Scientist: The target is a GST N-terminal domain-containing protein from Vibrio rumoiensis, and the binder is a nanobody, numbered sequentially along its chain.

Target: MQQCLYRAHWFKEHQNLNNSHSKEIPMANAKTEGLALYHFETCPYCQKVRRTMSELGLDIELRETRQNPAFREEQLAGGGKGQVPCLRIEKNGTVTWMYESDAIIDYLKAL

Starting design: DVQLVESGGGLVQPGGSLRLSCAASESISSNDVMAWYRQGPGEQRELVAVILGEEDTVYADSVKGRFTISRDNAKNMVYLLMSNLRPEDTAVYYCNRLGKGPWGQGTQVTVSS

Structure prediction before any mutation:
């Protein structure tokens, strides 16, 4: 019964992920229409991008590539690389695959 | 590997206009996200403008209404039209395929009386 202590500091992602999902129920805004982030929960660079999304109030679909292999297949076929984070941008029937966490963060801040 | 070469920089007075050009060594896909960044003296490089496809654009707040990004995929060119320039626009300007590096050498823009 005394197991809560050693979970408090391990990959805060478990705690943050649960809170993030409940916090992000609001409707998607027009700035994020057509956006999806390919990521996995424990990736530090993915955490950096997700933190930026939360700070900016952006509601972007998350596609977890380790829990769902179909998302990894989509990313490889479309973007050519399996690296995460990767932002998929669909506008006017055109799909763009943006890699590199710093580039993704720059783009999100300019929305 | 696509190489990007920036040109068109120079010395211009406040309120002036300048058009930057970015020539790609290979065809730029309509799926490539093209961007202009700038880096002023002692500053970090900052995003200025982004173009997705032919007409979807995003601008930094500091340049909205003054700068226009465009592209001509048939000529493998990306442009940045800068209007109503201010001293704070002084920087080296870089063209980049967002998320796909590498960086070019950039082109210097200096806005000074």
């Amino acid at each position: 019964m005394q197991q809560c202590l050693y979970r408090a500091h391990w990959f805060k992602e478990h705690q943050n992920l649960n809170n993030s999902h409940s916090k992000e129920i609001p409707m998607a805004n027009a700035k994020t229409e057509g956006l999806a982030l390919y990521h996995f929960e424990t990736c530090p660079y993915c955490q950096k991008v997700r933190r930026t999304m939360s700070e900016l109030g952006l509601d972007i679909e998350l596609r977890e590539t380790r829990q769902n292999p179909a998302f990894r297949e989509e990313q490889l076929a479309g973007g050519g690389k399996g690296q995460v984070p990767c932002l998929r941008i669909e506008k006017n029937g055109t799909v763009t695959w943006m890699y590199e966490s710093d580039a993704i963060i720059d783009y999100l801040k300019a929305l | 590997d696509v190489q990007l070469v920036e040109s068109g920089g120079g010395l211009v007075q406040p309120g002036g206009s300048l058009r930057l050009s970015c020539a790609a060594s290979e065809s730029i896909s309509s799926n490539d996200v093209m961007a202009w960044y700038r880096q002023g003296p002692g500053e970090q490089r900052e995003l200025v403008a982004v173009i997705l496809g032919e007409e979807d654009t995003v601008y930094a707040d500091s340049v909205k209404g003054r700068f226009t990004i465009s592209r001509d995929n048939a000529k493998n060119m990306v442009y940045l039209l800068m209007s109503n320039l201010r001293p704070e626009d002084t920087a080296v300007y870089y063209c980049n395929r967002l998320g796909k590096g590498p960086w070019g050498q950039g082109t210097q823009v200096t806005v000074s009386s």

How does the nanobody sit?

Colleague: Every structure and binding effect here is a model's prediction, with no assay behind it. The nanobody covers two target strands and a helix. In CDR1, its N31 makes a backbone hydrogen bond to target T96, and V33 rests on T96 and M98. In CDR2, V50 meets target Y107, L52 meets I89, V58 covers A110 and L111, and D56 lies against K91 while hydrogen bonding to N92. Framework residues Y37 and L47 engage target D106, and L98 in CDR3 touches target M98, A103 and Y107.

Scientist: What does the first step, G99A, do?

Colleague: Predicted affinity falls. The binder's CDR3 glycine only grazes target Y99, E100 and A103, yet alanine leaves the model without a reliable pose. Even a methyl group may crowd this spot, or the loop may need glycine's backbone freedom.

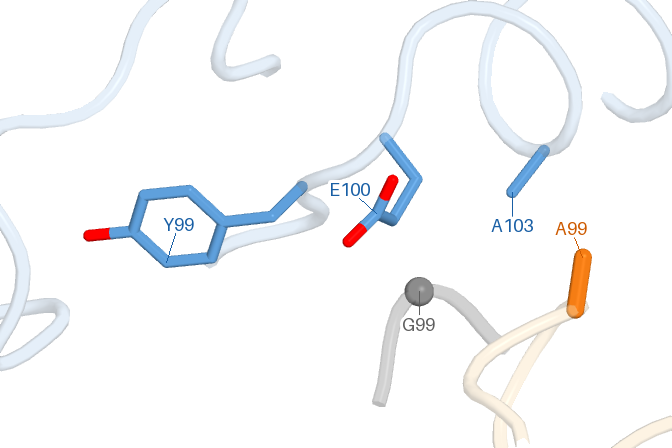
G99A laid onto the earlier pose, with the old side chain gray, the new one orange, and target Y99, E100 and A103 blue. In every panel, a dashed line is a polar contact in that particular model; some don't hold up in repeat predictions, and the text doesn't count them.

Scientist: And L98F, next door?

Colleague: That is a large predicted loss. Leucine fits against target M98, A103 and Y107, whereas the phenylalanine variant cannot be placed with confidence. A rigid ring is probably too broad for that space.

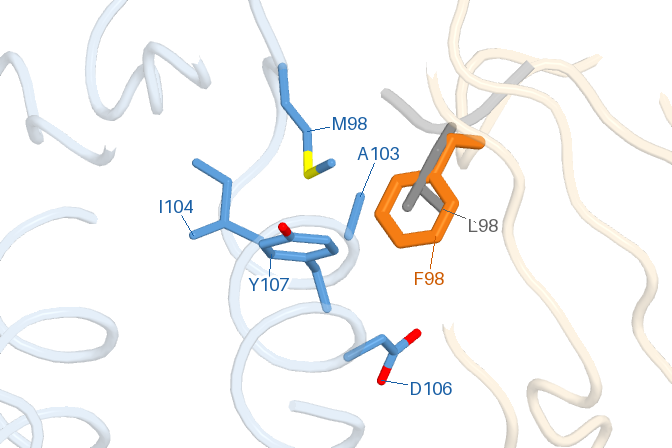
L98F with target M98, A103, I104, D106 and Y107.

Scientist: How does G99K fare?

Colleague: It is inferior by the score. Lysine could in principle pair with target E100, which glycine just brushes, but no dependable pose emerges to support that.

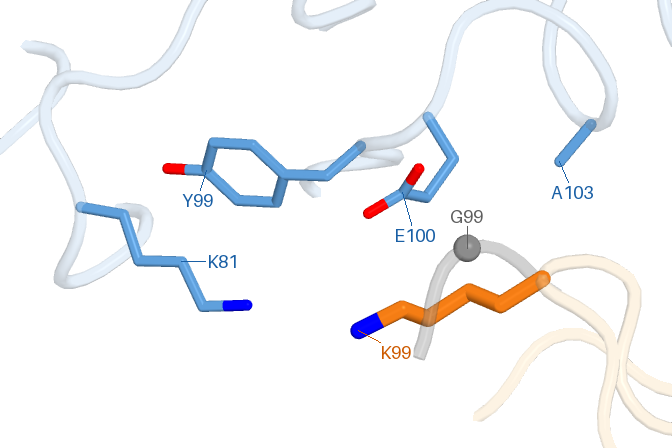
G99K with target K81, Y99, E100 and A103.

Scientist: What about G99L?

Colleague: Predicted affinity falls sharply, and the binding pose is again uncertain. Small, charged and hydrophobic replacements all trail glycine, which suggests that this position does best without a side chain.

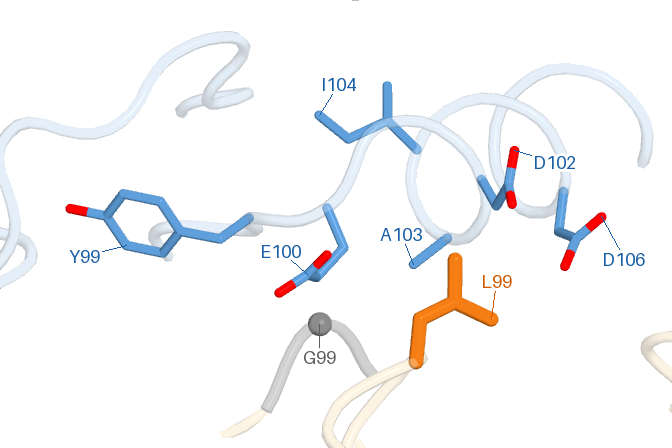
G99L laid onto the earlier pose, with target Y99, E100, D102, A103, I104 and D106.

Scientist: What happens with L98W?

Colleague: It is predicted to diminish binding greatly. Leucine's fit against target M98 and the helix gives way to an unsettled pose. Tryptophan is larger still than phenylalanine, so crowding is again the likely cause.

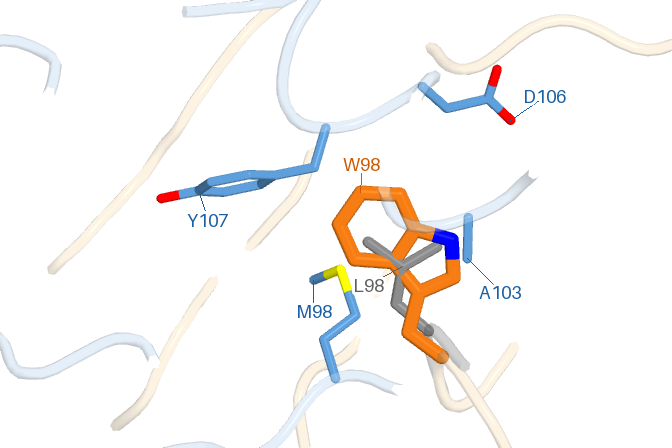
L98W with target M98, A103, D106 and Y107.

Scientist: What does D56N do in CDR2?

Colleague: Predicted affinity rises, and this becomes the parent sequence. Asparagine keeps aspartate's contact with target K91 and hydrogen bond to N92, packs against N92 too, and adds a hydrogen bond to the K91 backbone. Its amide can donate a hydrogen bond, which a charged aspartate cannot, and that plausibly helps. Elsewhere, binder L52 and V58 pick up target Y107, while L98 loses it and V33 loses T96.

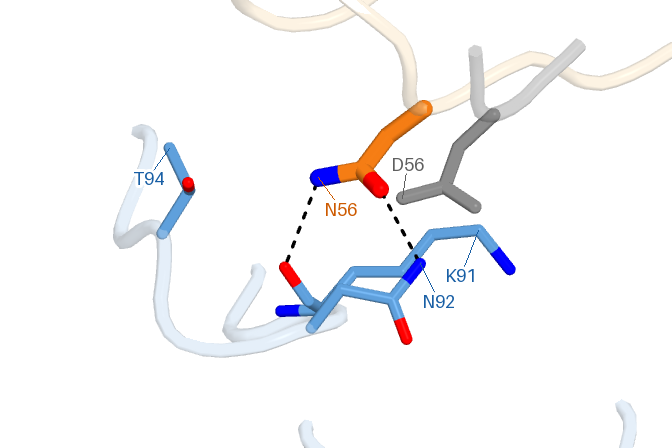
D56N with target K91, N92 and T94.

Scientist: And Y59R?

Colleague: Predicted affinity is essentially unchanged, so the parent sequence stays. Tyrosine and arginine alike only skim target A110, so this CDR2 position seems to lie at the margin of the interface.

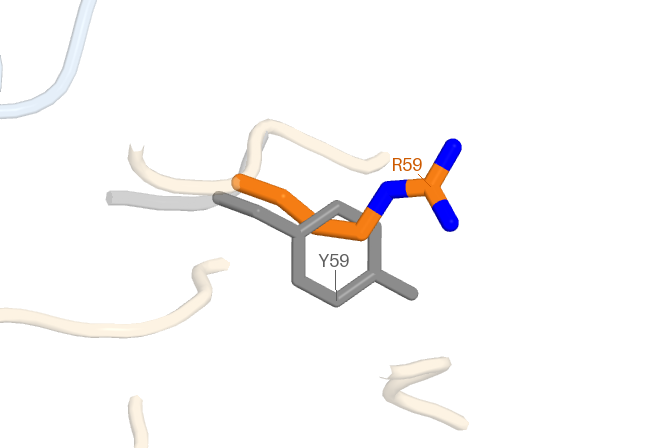
Y59R, with no target residue close enough to be drawn.

Scientist: How does V50Y compare?

Colleague: It is far inferior by the score. The binder's valine sits against Y107 on the target helix, and with tyrosine there is no trustworthy pose. The gap probably has room only for a compact side chain.

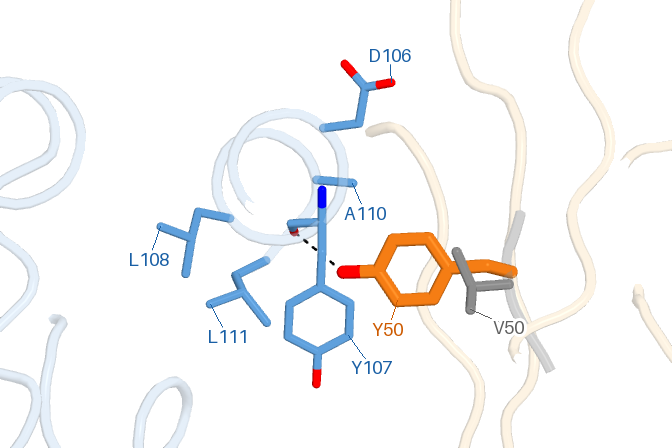
V50Y with target D106, Y107, L108, A110 and L111.

Scientist: What about V33K in CDR1?

Colleague: It brings a heavy predicted loss. Valine rests on target M98, and the lysine variant finds no convincing placement. Burying a charge beside that nonpolar methionine would be costly, which may explain it.

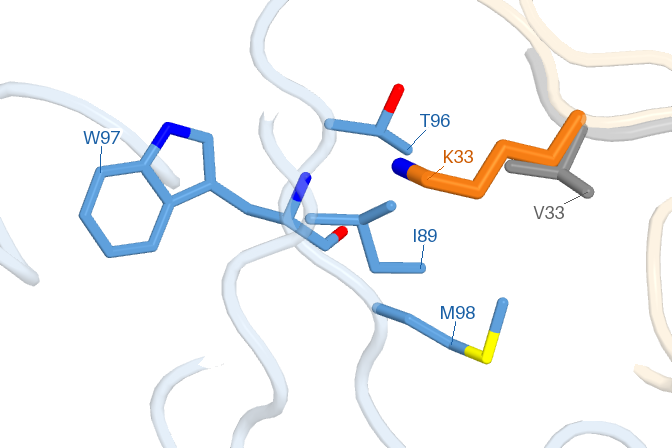
V33K laid onto the earlier pose, with target I89, T96, W97 and M98.

Scientist: And V58W?

Colleague: Predicted affinity falls steeply. Valine covers target Y107, A110 and L111, but the model cannot settle on a pose with tryptophan. The patch is hydrophobic, so size is a likelier problem than chemistry.

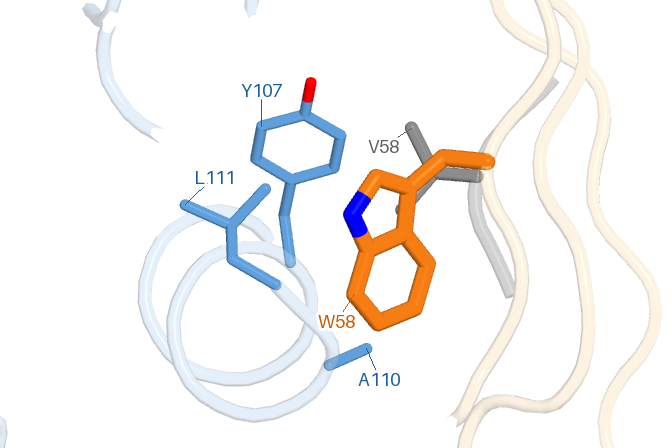
V58W with target Y107, A110 and L111.

Scientist: Where does L52F land?

Colleague: Far below the parent sequence by the score. Leucine bridges target I89 on a strand and Y107 on the helix. Phenylalanine keeps I89 but trades Y107 for T96, and binder T57 gains a backbone hydrogen bond to target K91. Those additions apparently cannot make up for leucine's fit.

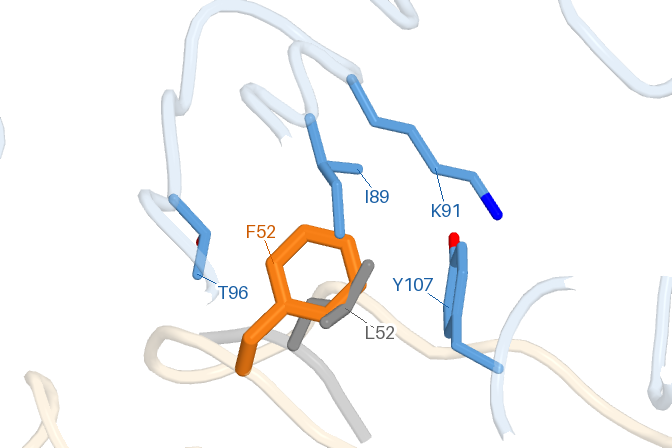
L52F with target I89, K91, T96 and Y107.

Scientist: What does L98M do?

Colleague: It is predicted to boost binding, and it joins D56N in the parent sequence. Leucine at this point touches target M98 and A103, and the binder's new methionine keeps both while reaching Y107. An unbranched, flexible chain can probably adapt to a space that the aromatic rings cannot.

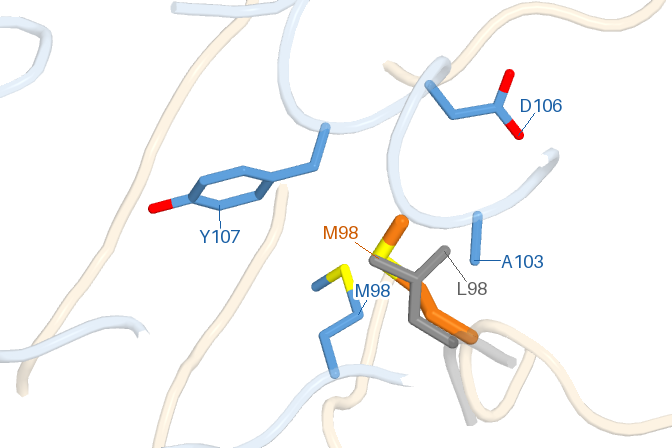
L98M with target M98, A103, D106 and Y107.

Scientist: How about V33H?

Colleague: It gives a predicted gain and is carried forward. Valine touches only target M98, while histidine lies on both T96 and M98 and hydrogen bonds to the W97 backbone. A compact ring with polar nitrogens seems well suited to this strand. The binder's M98 loses target Y107 in this model, so that contact may be dispensable.

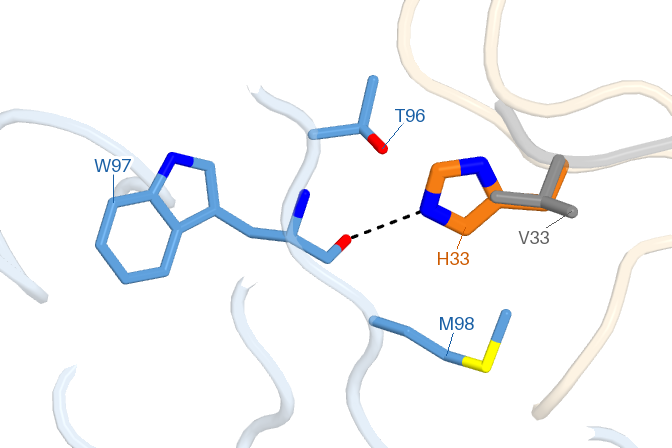
V33H with target T96, W97 and M98.

Scientist: And L52I?

Colleague: Predicted affinity falls a long way. Isoleucine touches target I89 and Y107 just as leucine does, so its own contacts don't explain the result. Nearby, binder H33 swaps its hydrogen bond to the W97 backbone for one to target T96, and V58 gains A110. Branching closer to the backbone may disturb the histidine, though that is only an inference.

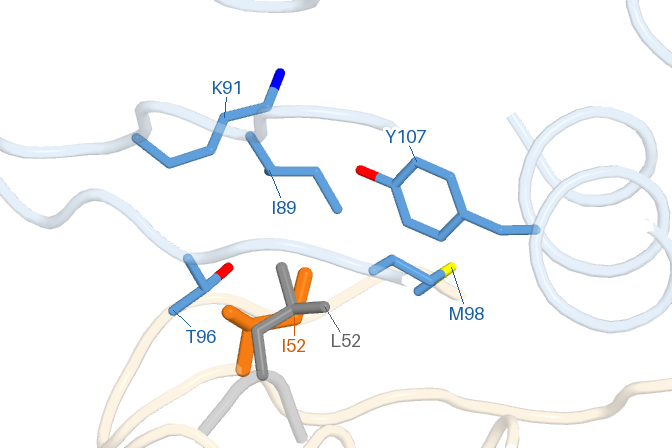
L52I with target I89, K91, T96, M98 and Y107.

Scientist: What comes of H33Y?

Colleague: A large predicted loss. Tyrosine still lies on target T96 and M98, but it hydrogen bonds to the backbone of Y99 instead of W97. Binder V58 gains target A110 and binder M98 regains Y107, to no avail. The longer side chain probably overshoots the partner that histidine reaches.

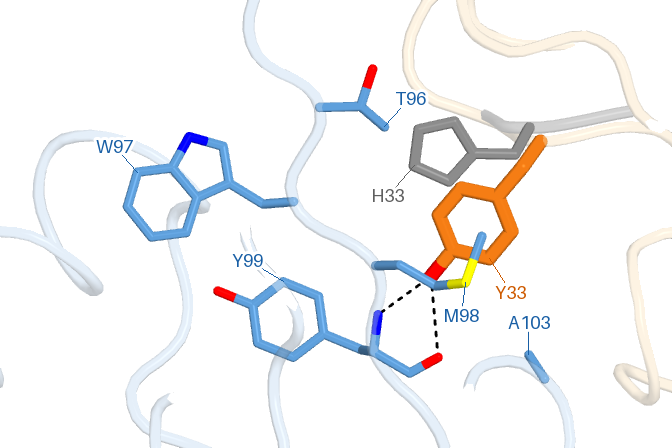
H33Y with target T96, W97, M98, Y99 and A103.

Scientist: How does L52K do?

Colleague: It is predicted to diminish binding severely, and no credible pose remains. Lysine would put a charge where leucine meets target I89 and Y107. Since two hydrophobic replacements also fare badly, both leucine's shape and its nonpolar character appear to matter.

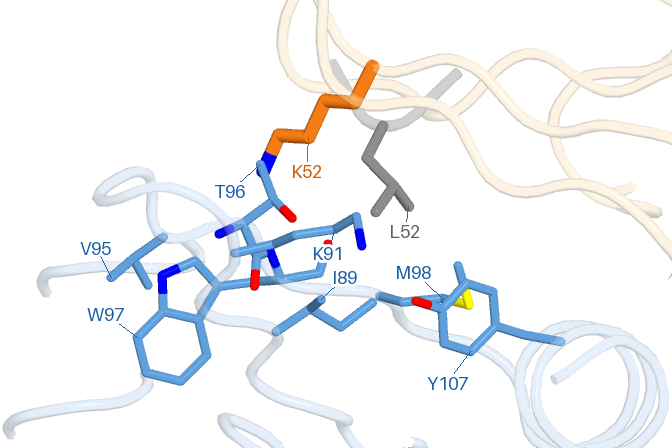
L52K laid onto the earlier pose, with target I89, K91, V95, T96, W97, M98 and Y107.

Scientist: And H33M?

Colleague: By the score, it is much inferior. Methionine preserves the packing on target T96 and M98 but loses the hydrogen bond to the W97 backbone. Together with the tyrosine result, this suggests that covering the strand is not enough to match histidine.

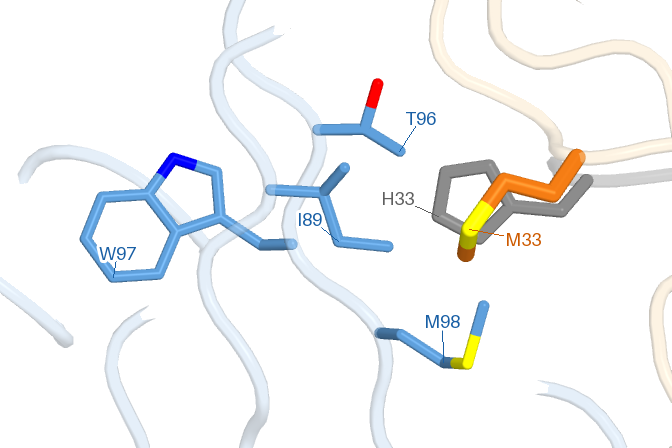
H33M with target I89, T96, W97 and M98.

Scientist: What about E55L in CDR2?

Colleague: Predicted affinity holds about level, and the edit is not kept. Glutamate hydrogen bonds to target T94, which leucine hardly reaches, while binder D61 gains a salt bridge with target K31. The two changes may offset each other, or neither may matter much.

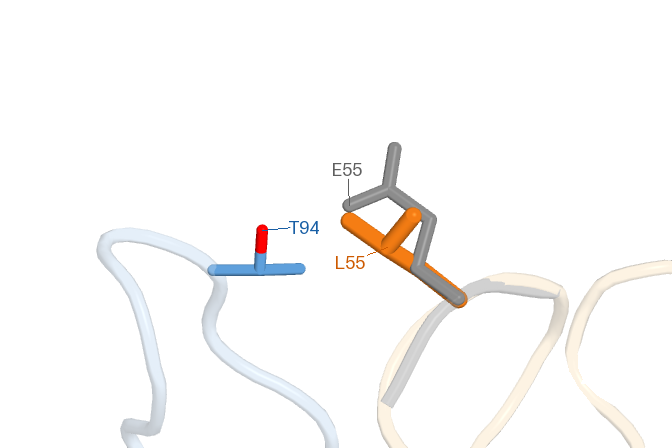
E55L with target T94.

Scientist: And N56W?

Colleague: Predicted affinity falls. Tryptophan spreads over target I89, K91, T94 and T96, but gives up asparagine's hydrogen bonds to N92 and the K91 backbone. With aspartate also trailing asparagine, this spot seems to reward well-placed hydrogen bonds more than broad coverage.

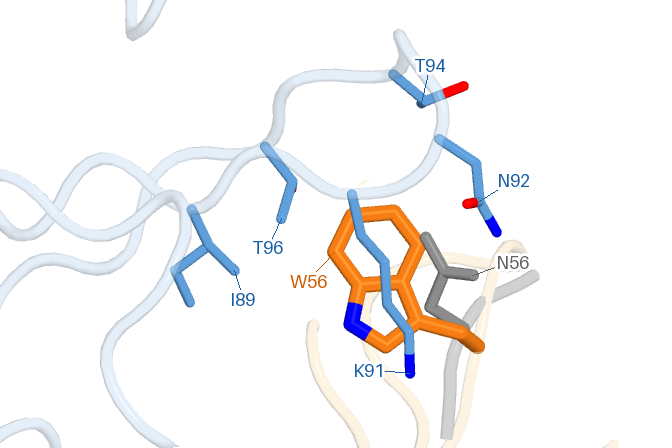
N56W with target I89, K91, N92, T94 and T96.

Scientist: Which design is best overall?

Colleague: The one carrying D56N, L98M and V33H. It is far superior to the start by the score, and its interface is modelled with confidence.

Final design: DVQLVESGGGLVQPGGSLRLSCAASESISSNDHMAWYRQGPGEQRELVAVILGEENTVYADSVKGRFTISRDNAKNMVYLLMSNLRPEDTAVYYCNRMGKGPWGQGTQVTVSS

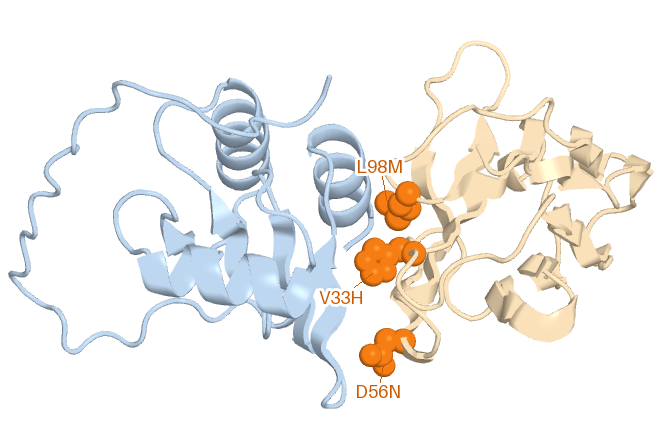
The final complex, with the target pale blue, the binder pale orange and the side chains that differ from the start as orange spheres.

Scientist: So what does this target want from a binder?

Colleague: The predictions favor a closely fitted, nonpolar center. Binder V50, L52 and V58 gather around target Y107, with L52 also reaching I89, and a flexible methionine at binder position 98 lies against target M98 and A103. Around that center they favor precisely placed polar groups: histidine at 33 for the target's W97 backbone, and asparagine at 56 for its K91 backbone and N92. Framework Y37 and L47 engage target D106 in both the starting and final designs, though no edit tests them. Binder positions 55 and 59 each tolerate the one substitution tried.

The predictions argue against aromatic bulk at binder positions 50, 52, 56, 58 and 98, lysine at 33 or 52, and tyrosine or methionine in place of H33. They also favor keeping glycine at 99 and leucine at 52, where even its isomer isoleucine is a large predicted loss.